Tuning a nanobody against an RNA 2',3'-cyclic phosphodiesterase

The target is an RNA 2',3'-cyclic phosphodiesterase from Oscillospiraceae: MRLFVALQLPNPVRASLLAAICRMKELGRGNFTRPENLHVTLIFIGETENEEAARQALSLVQGEAFPLSISGLGTFGDLYWAGVEPSPALLNLQRQVAQSFQAAGFQLEHRPYRPHLTLCRQFRPYGVFQADRIAVHPPTCFIERISLMESLRQDGRLRYREVAGQHLT

The starting nanobody, numbered sequentially along its chain, is: QVQLVESGGGLVQAGGSLRLSCAASGISLSELNMAWYRQDPGKQRALVARIYSSGSINYDDSVKGRFTISRDNAKNTVHLQMNSLKPEDTAVYYCNAELKEFGLEYWGQGTQVTVSS

All structures and binding outcomes here are computed predictions, and none has been measured.

The first round tries S53T in the binder's CDR2, where the serine hydrogen-bonds to the target's R111. Where does the variant land in predicted binding, relative to the starting design? On par. Threonine keeps the hydrogen bond and also rests against R111, but its extra methyl group seems to add little. The starting sequence remains the working design.

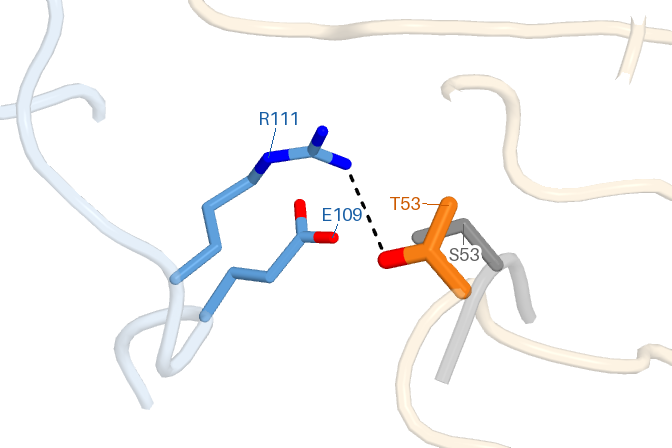
S53T near the target's E109 and R111, with the old side chain gray, the new one orange and target residues blue. Dashes in these pictures mark polar contacts in a single prediction; only those that persist from model to model count as bonds in the text.

Next comes S28G+F102N+Y106W. The binder's S28 grazes the target's F76, while in CDR3, F102 packs against L79, W81, R114 and H116, and Y106 hydrogen-bonds to and leans on D78. Is the nanobody predicted to be a worse binder afterward? Yes, far worse, with no reliable bound pose. Replacing a well-surrounded aromatic ring with a small polar amide is a plausible cause, though the three changes cannot be separated.

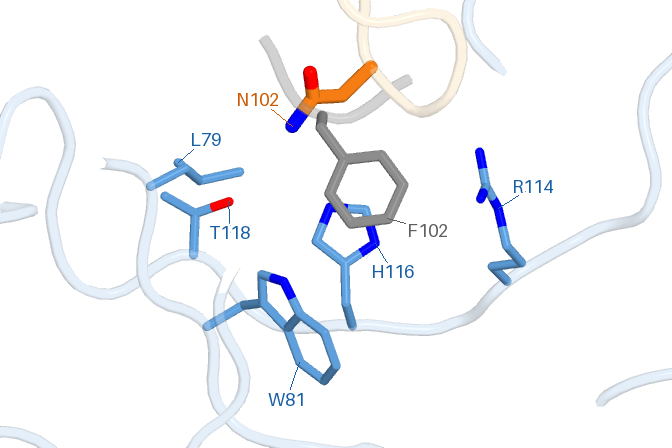
F102N, laid onto the earlier design's pose, with the target's L79, W81, R114 and H116.

In G26N+L32N+Y52F, the binder's G26 brushes the target's G77, L32 in CDR1 packs on F76, and Y52 in CDR2 just reaches E109. Does this weaken predicted binding? Yes, severely, and the complex has no convincing arrangement. L32N may be responsible, since it takes a greasy partner away from F76, but it is not tested alone.

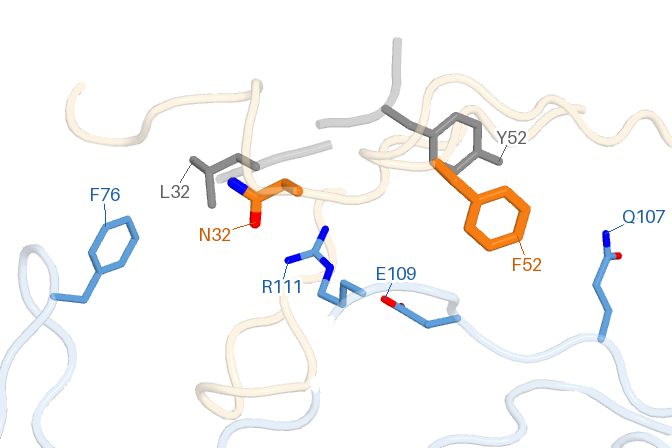
L32N and Y52F with the target's F76, Q107, E109 and R111.

L32G+Y106M alters the leucine on the target's F76 and the tyrosine bonded to its D78. Where does this pair land against the working design? Far below it in the prediction, again without a trustworthy pose. Glycine has no side chain to pack with and methionine has no hydroxyl to offer D78, so either could explain the drop.

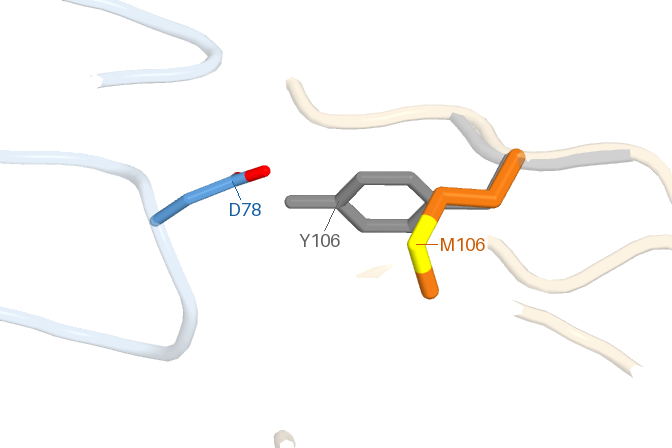
Y106M, laid onto the earlier design's pose, beside the target's D78.

The following round is E31N+Y106K. In the binder's CDR1, E31 packs on the target's F76, forms a salt bridge with R114 and bonds through its backbone to R111, while Y106 holds D78. Is the modelled binder worse for it? Yes, it binds worse. K106 gains a salt bridge to D78, but N31 makes no lasting contact. The binder's I27 also leaves F76, and its N33 loses hydrogen bonds to E109 and R111. The new charge pair apparently cannot make up for a loosened CDR1.

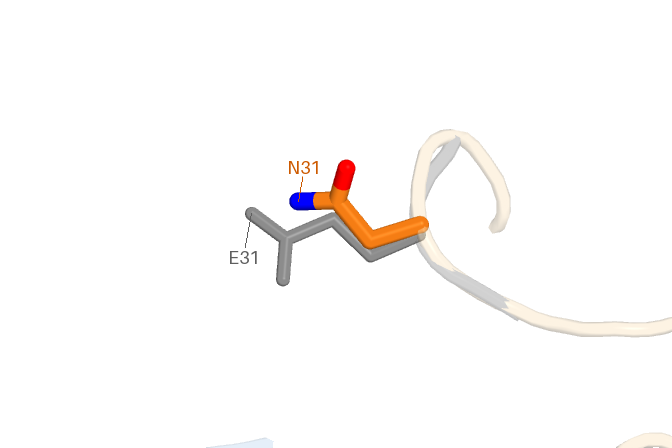
E31N, with the old binder laid onto the new pose and no target residue close enough to draw.

E101Q+G103D sits in CDR3. The binder's E101 forms salt bridges with the target's R111 and R114 and a backbone hydrogen bond to H116, and G103 bonds through its backbone to R121. Is binding expected to weaken? No, it strengthens. Q101 gives up the salt bridges but hydrogen-bonds to the backbone of P112 and R114 and packs on Y113 and R114. D103 keeps the R121 bond and adds a salt bridge to the target's R2. The negative charge may be better placed at 103, although neither change is isolated. Both enter the working design.

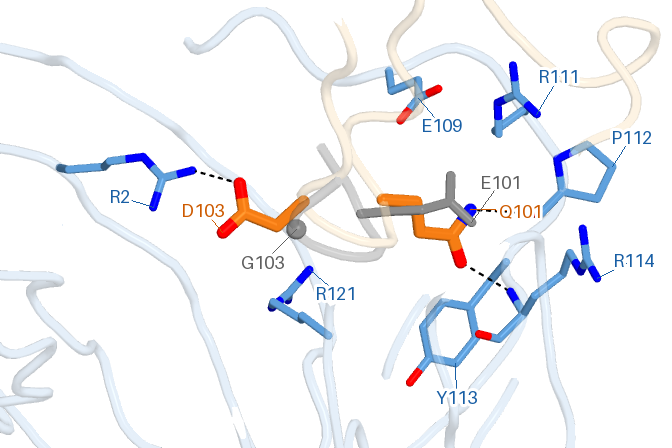
E101Q and G103D among the target's R2, R111, P112, Y113, R114 and R121.

L99N+Q101P alters that new glutamine, which grips the target's loop from P112 to R114, and a CDR3 leucine lying on F76 and R111. Where does the prediction put it? Far below the working design. N99 keeps only the F76 contact and P101 just packs on R111, though the binder's F102 now reaches F76. Proline cannot donate hydrogen bonds and restricts the backbone, which could account for losing hold of the loop.

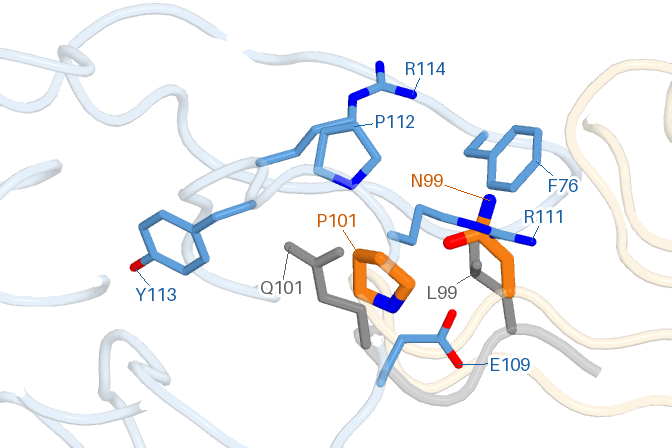
L99N and Q101P with the target's F76, R111, P112, Y113 and R114.

I27R is a single change to a CDR1 residue that packs on the target's F76 and G77. Does it make a worse binder in the model? Yes, much worse, with no dependable pose. A long, charged side chain probably suits this nonpolar spot poorly compared with compact isoleucine.

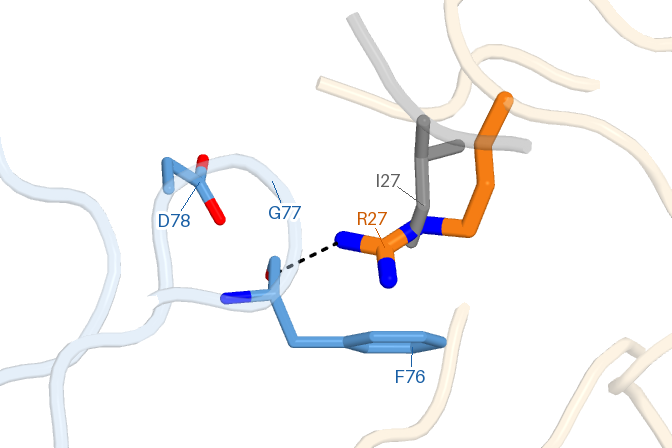
I27R beside the target's F76, G77 and D78.

L32I+Y106Q returns to the binder residues resting on the target's F76 and D78. Is predicted binding weaker? Yes, by a wide margin. Neither new residue keeps a stable contact. The binder's V2 slips off D78, and its Q101 stops packing on R114 while gaining a backbone bond to H116. Isoleucine is as greasy as leucine, so shape may matter at 32, but losing the tyrosine could equally be the cause.

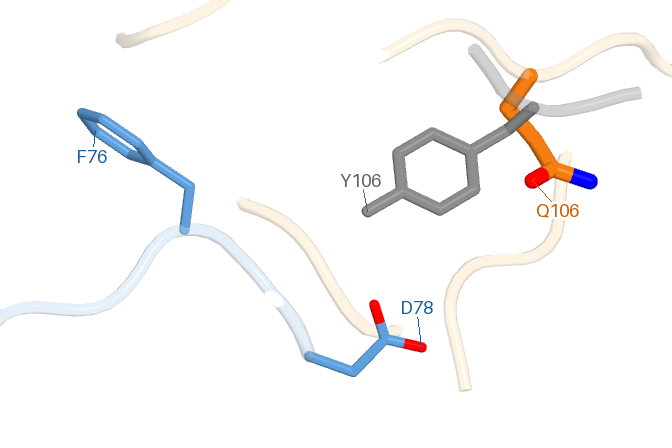
Y106Q with the target's F76 and D78.

S53F replaces the CDR2 serine that hydrogen-bonds to the target's R111. Where does it land in the prediction? Above the working design. The hydrogen bond goes, and the ring packs on R111 instead. Aromatic faces pair well with arginine's flat, charged tip, and may offer a broader contact than serine or threonine can. The change is carried forward.

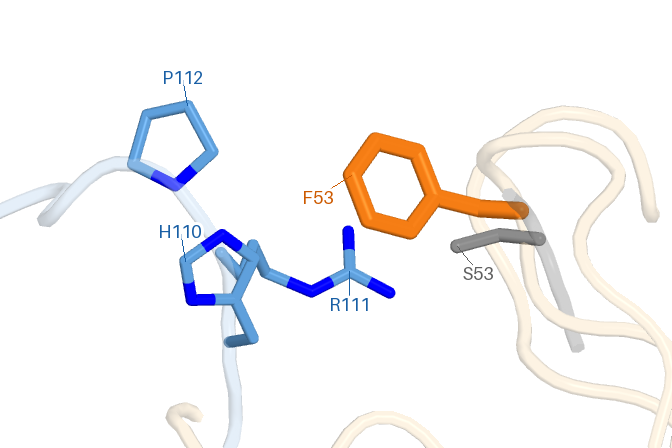
S53F with the target's H110, R111 and P112.

In K100R+F102Y, the binder's K100 only skims the target's F44 and E109, while F102 packs among L79, W81, R114 and H116, its backbone now bonded to R121. Is the result a worse binder? No, it is expected to bind about the same. R100 packs on F44 and bonds to the backbone of I45, and the binder's F53 reaches H110. However, Y102 loses W81 and R114, and D103 loses a salt bridge it had been making with R121. Gains and losses seem to cancel, and the working design stays.

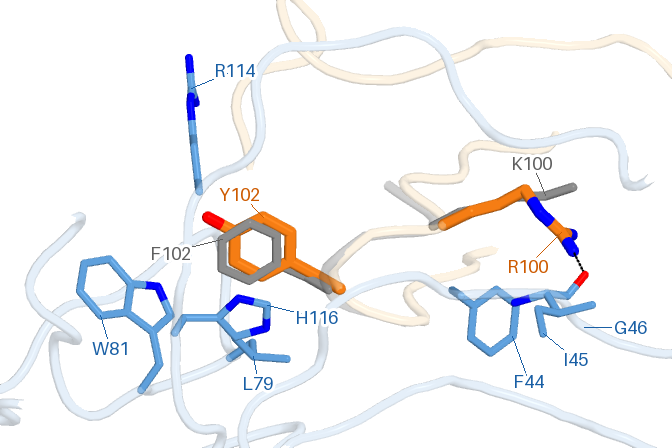
K100R and F102Y with the target's F44, I45, L79, W81, R114 and H116.

N33W+F53E+F102N touches all three CDRs. The binder's N33 hydrogen-bonds to the target's E109, F53 lies on R111, and F102 occupies the pocket by L79 and W81. Does modelled binding weaken? Yes, drastically, leaving no credible pose. Both variants carrying F102N have fared this way, which suggests the pocket needs a ring, though each includes other changes.

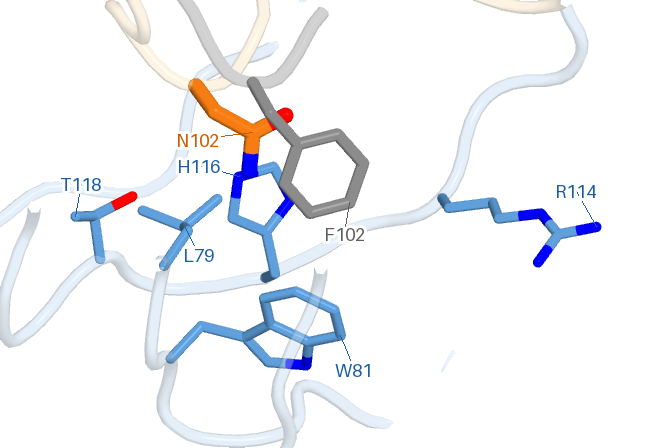
F102N with the target's L79, W81, R114 and H116.

F102Y on its own adds a hydroxyl to the ring that sits among the target's L79, W81, R114 and H116. How does its predicted binding compare with the working design's? It is on par. Tyrosine trades the R114 contact for F76 and keeps the rest, including the backbone bond to R121. The pocket appears to accept either ring, and the change is not kept.

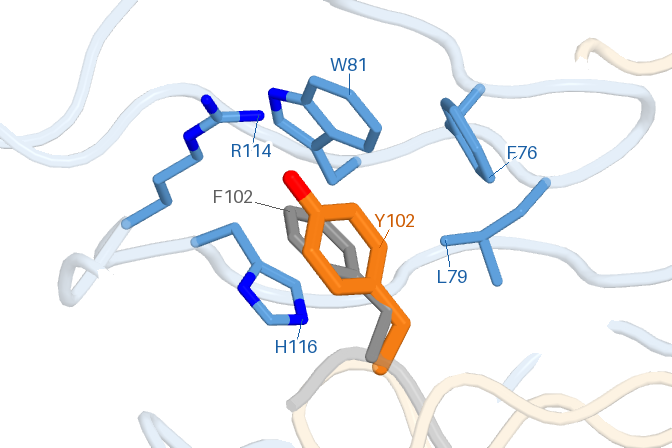
F102Y with the target's F76, L79, W81, R114 and H116.

Q101H swaps the glutamine that bonds to the backbone of the target's P112 and R114 and packs on Y113 and R114. Is this a worse binder by prediction? Yes, it binds worse. Histidine packs on Y113, R114 and H116 and keeps the R114 bond, but misses P112. Glutamine's flexible amide probably matches this stretch of backbone better than a rigid ring does.

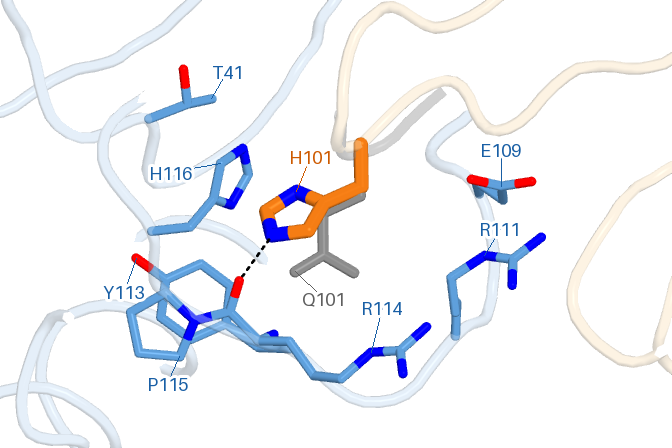
Q101H with the target's R111, Y113, R114 and H116.

F53R changes the binder's ring lying against the target's R111. Is binding computed to be weaker? Yes, it weakens. The new arginine puts a positive charge close to R111, and the binder's E31 loses its salt bridge to R114. Repulsion in place of ring packing is the likely reason.

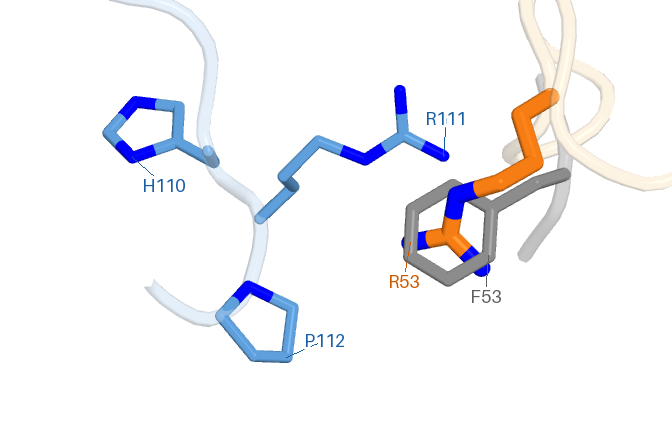
F53R with the target's H110, R111 and P112.

I27L+L32R+N33L falls entirely in CDR1, where I27 packs on the target's F76 and G77, L32 packs on F76, and N33 bonds to E109. Where does the model place it? Far below the working design, with no well-defined pose. A charge beside F76 and the removal of E109's polar partner are both plausible costs, and even the mild I27L cannot be cleared.

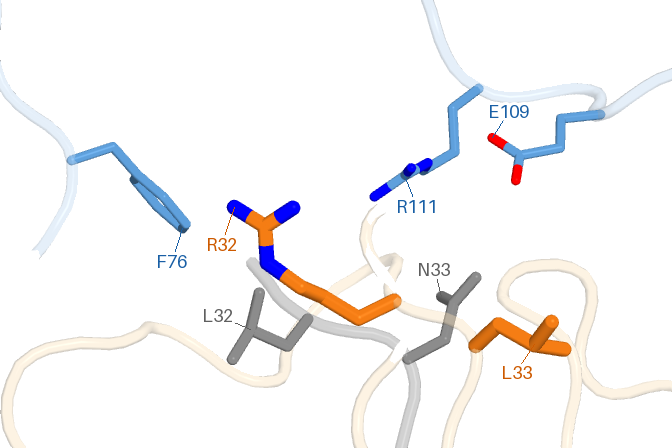
L32R and N33L with the target's F76, E109 and R111.

Next is Y52R+L99N+F102Y. The binder's Y52 has no consistent target contact at this point, L99 packs on the target's F76 and R111, and F102 fills the pocket by L79 and W81. Is the predicted binder worse? No, it binds better. R52 forms a salt bridge with E109, N99 stays on F76, and Y102 again trades R114 for F76. The binder's F53 also picks up E109, and its Q101 picks up R111.

Since F102Y alone makes little difference, the salt bridge is an appealing explanation, but Y52R is not isolated. L99N is tolerated here, which points toward proline as the trouble in L99N+Q101P. All three changes join the working design.

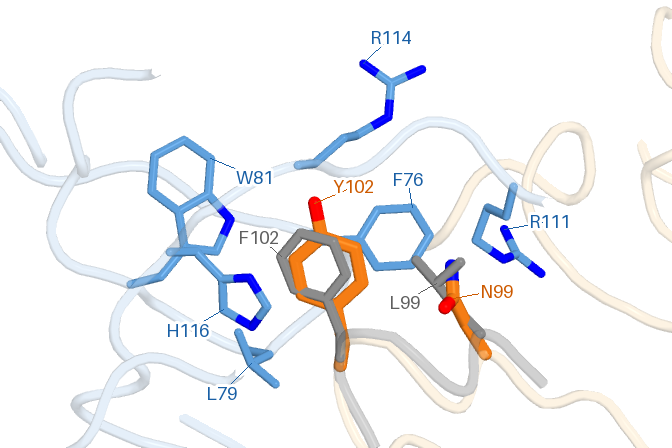
L99N and F102Y with the target's F76, L79, W81, R111 and H116.

In S28N+E31A+F53L, the binder's S28 lightly touches the target's F76, E31 engages F76, R111 and R114, and F53 packs on E109 and R111. Does this weaken expected binding? Yes, greatly. N28 makes no stable contact, A31 keeps only F76, and L53 hardly reaches R111. Loosening the hold on both target arginines probably explains the decline, though the share of each change is unknown.

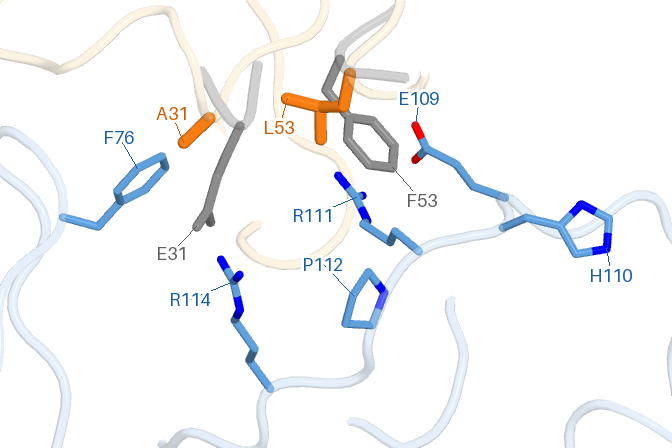
E31A and F53L with the target's F76, E109, R111 and R114.

The best design overall carries Y52R+S53F+L99N+E101Q+F102Y+G103D. It has a confidently modelled interface and is predicted to bind far better than the starting nanobody. Its sequence is: QVQLVESGGGLVQAGGSLRLSCAASGISLSELNMAWYRQDPGKQRALVARIRFSGSINYDDSVKGRFTISRDNAKNTVHLQMNSLKPEDTAVYYCNAENKQYDLEYWGQGTQVTVSS

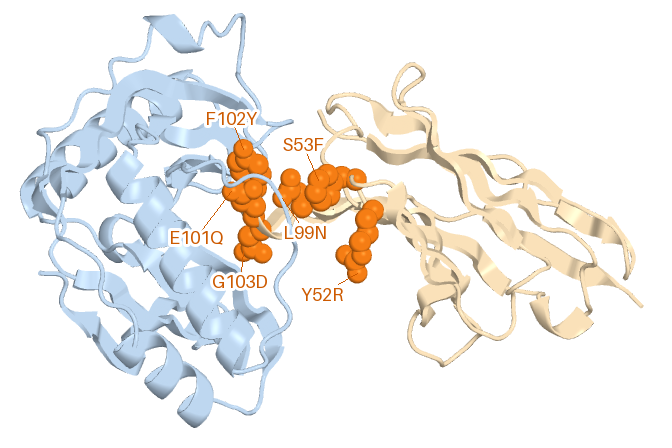
The final complex, with the target pale blue, the binder pale orange and the side chains that differ from the start as orange spheres.

The predictions favor a binder that surrounds the target's F76 and fills the nearby pocket lined by L79, W81 and H116. That means nonpolar side chains at binder positions 27, 32 and 104 (isoleucine, leucine and leucine here) and phenylalanine or tyrosine at 102, while 99 can be asparagine. Along the target's loop from E109 to R114, they favor an aromatic ring at 53 against R111 and glutamine at 101 for backbone hydrogen bonds. Charges appear most useful opposite a specific partner: the binder's E31 with the target's R114, R52 with E109, and D103 with R2. The hydrogen bonds from N33 to E109 and from Y106 to D78 also look worth keeping.

The clearest things to avoid are arginine at 27 or 53 and histidine at 101, each of which lowers predicted binding on its own. Proline at 101, asparagine at 102 and any replacement tried at 31, 32, 33 or 106 appear only in variants that score poorly, but always alongside other changes, so those warnings are less certain.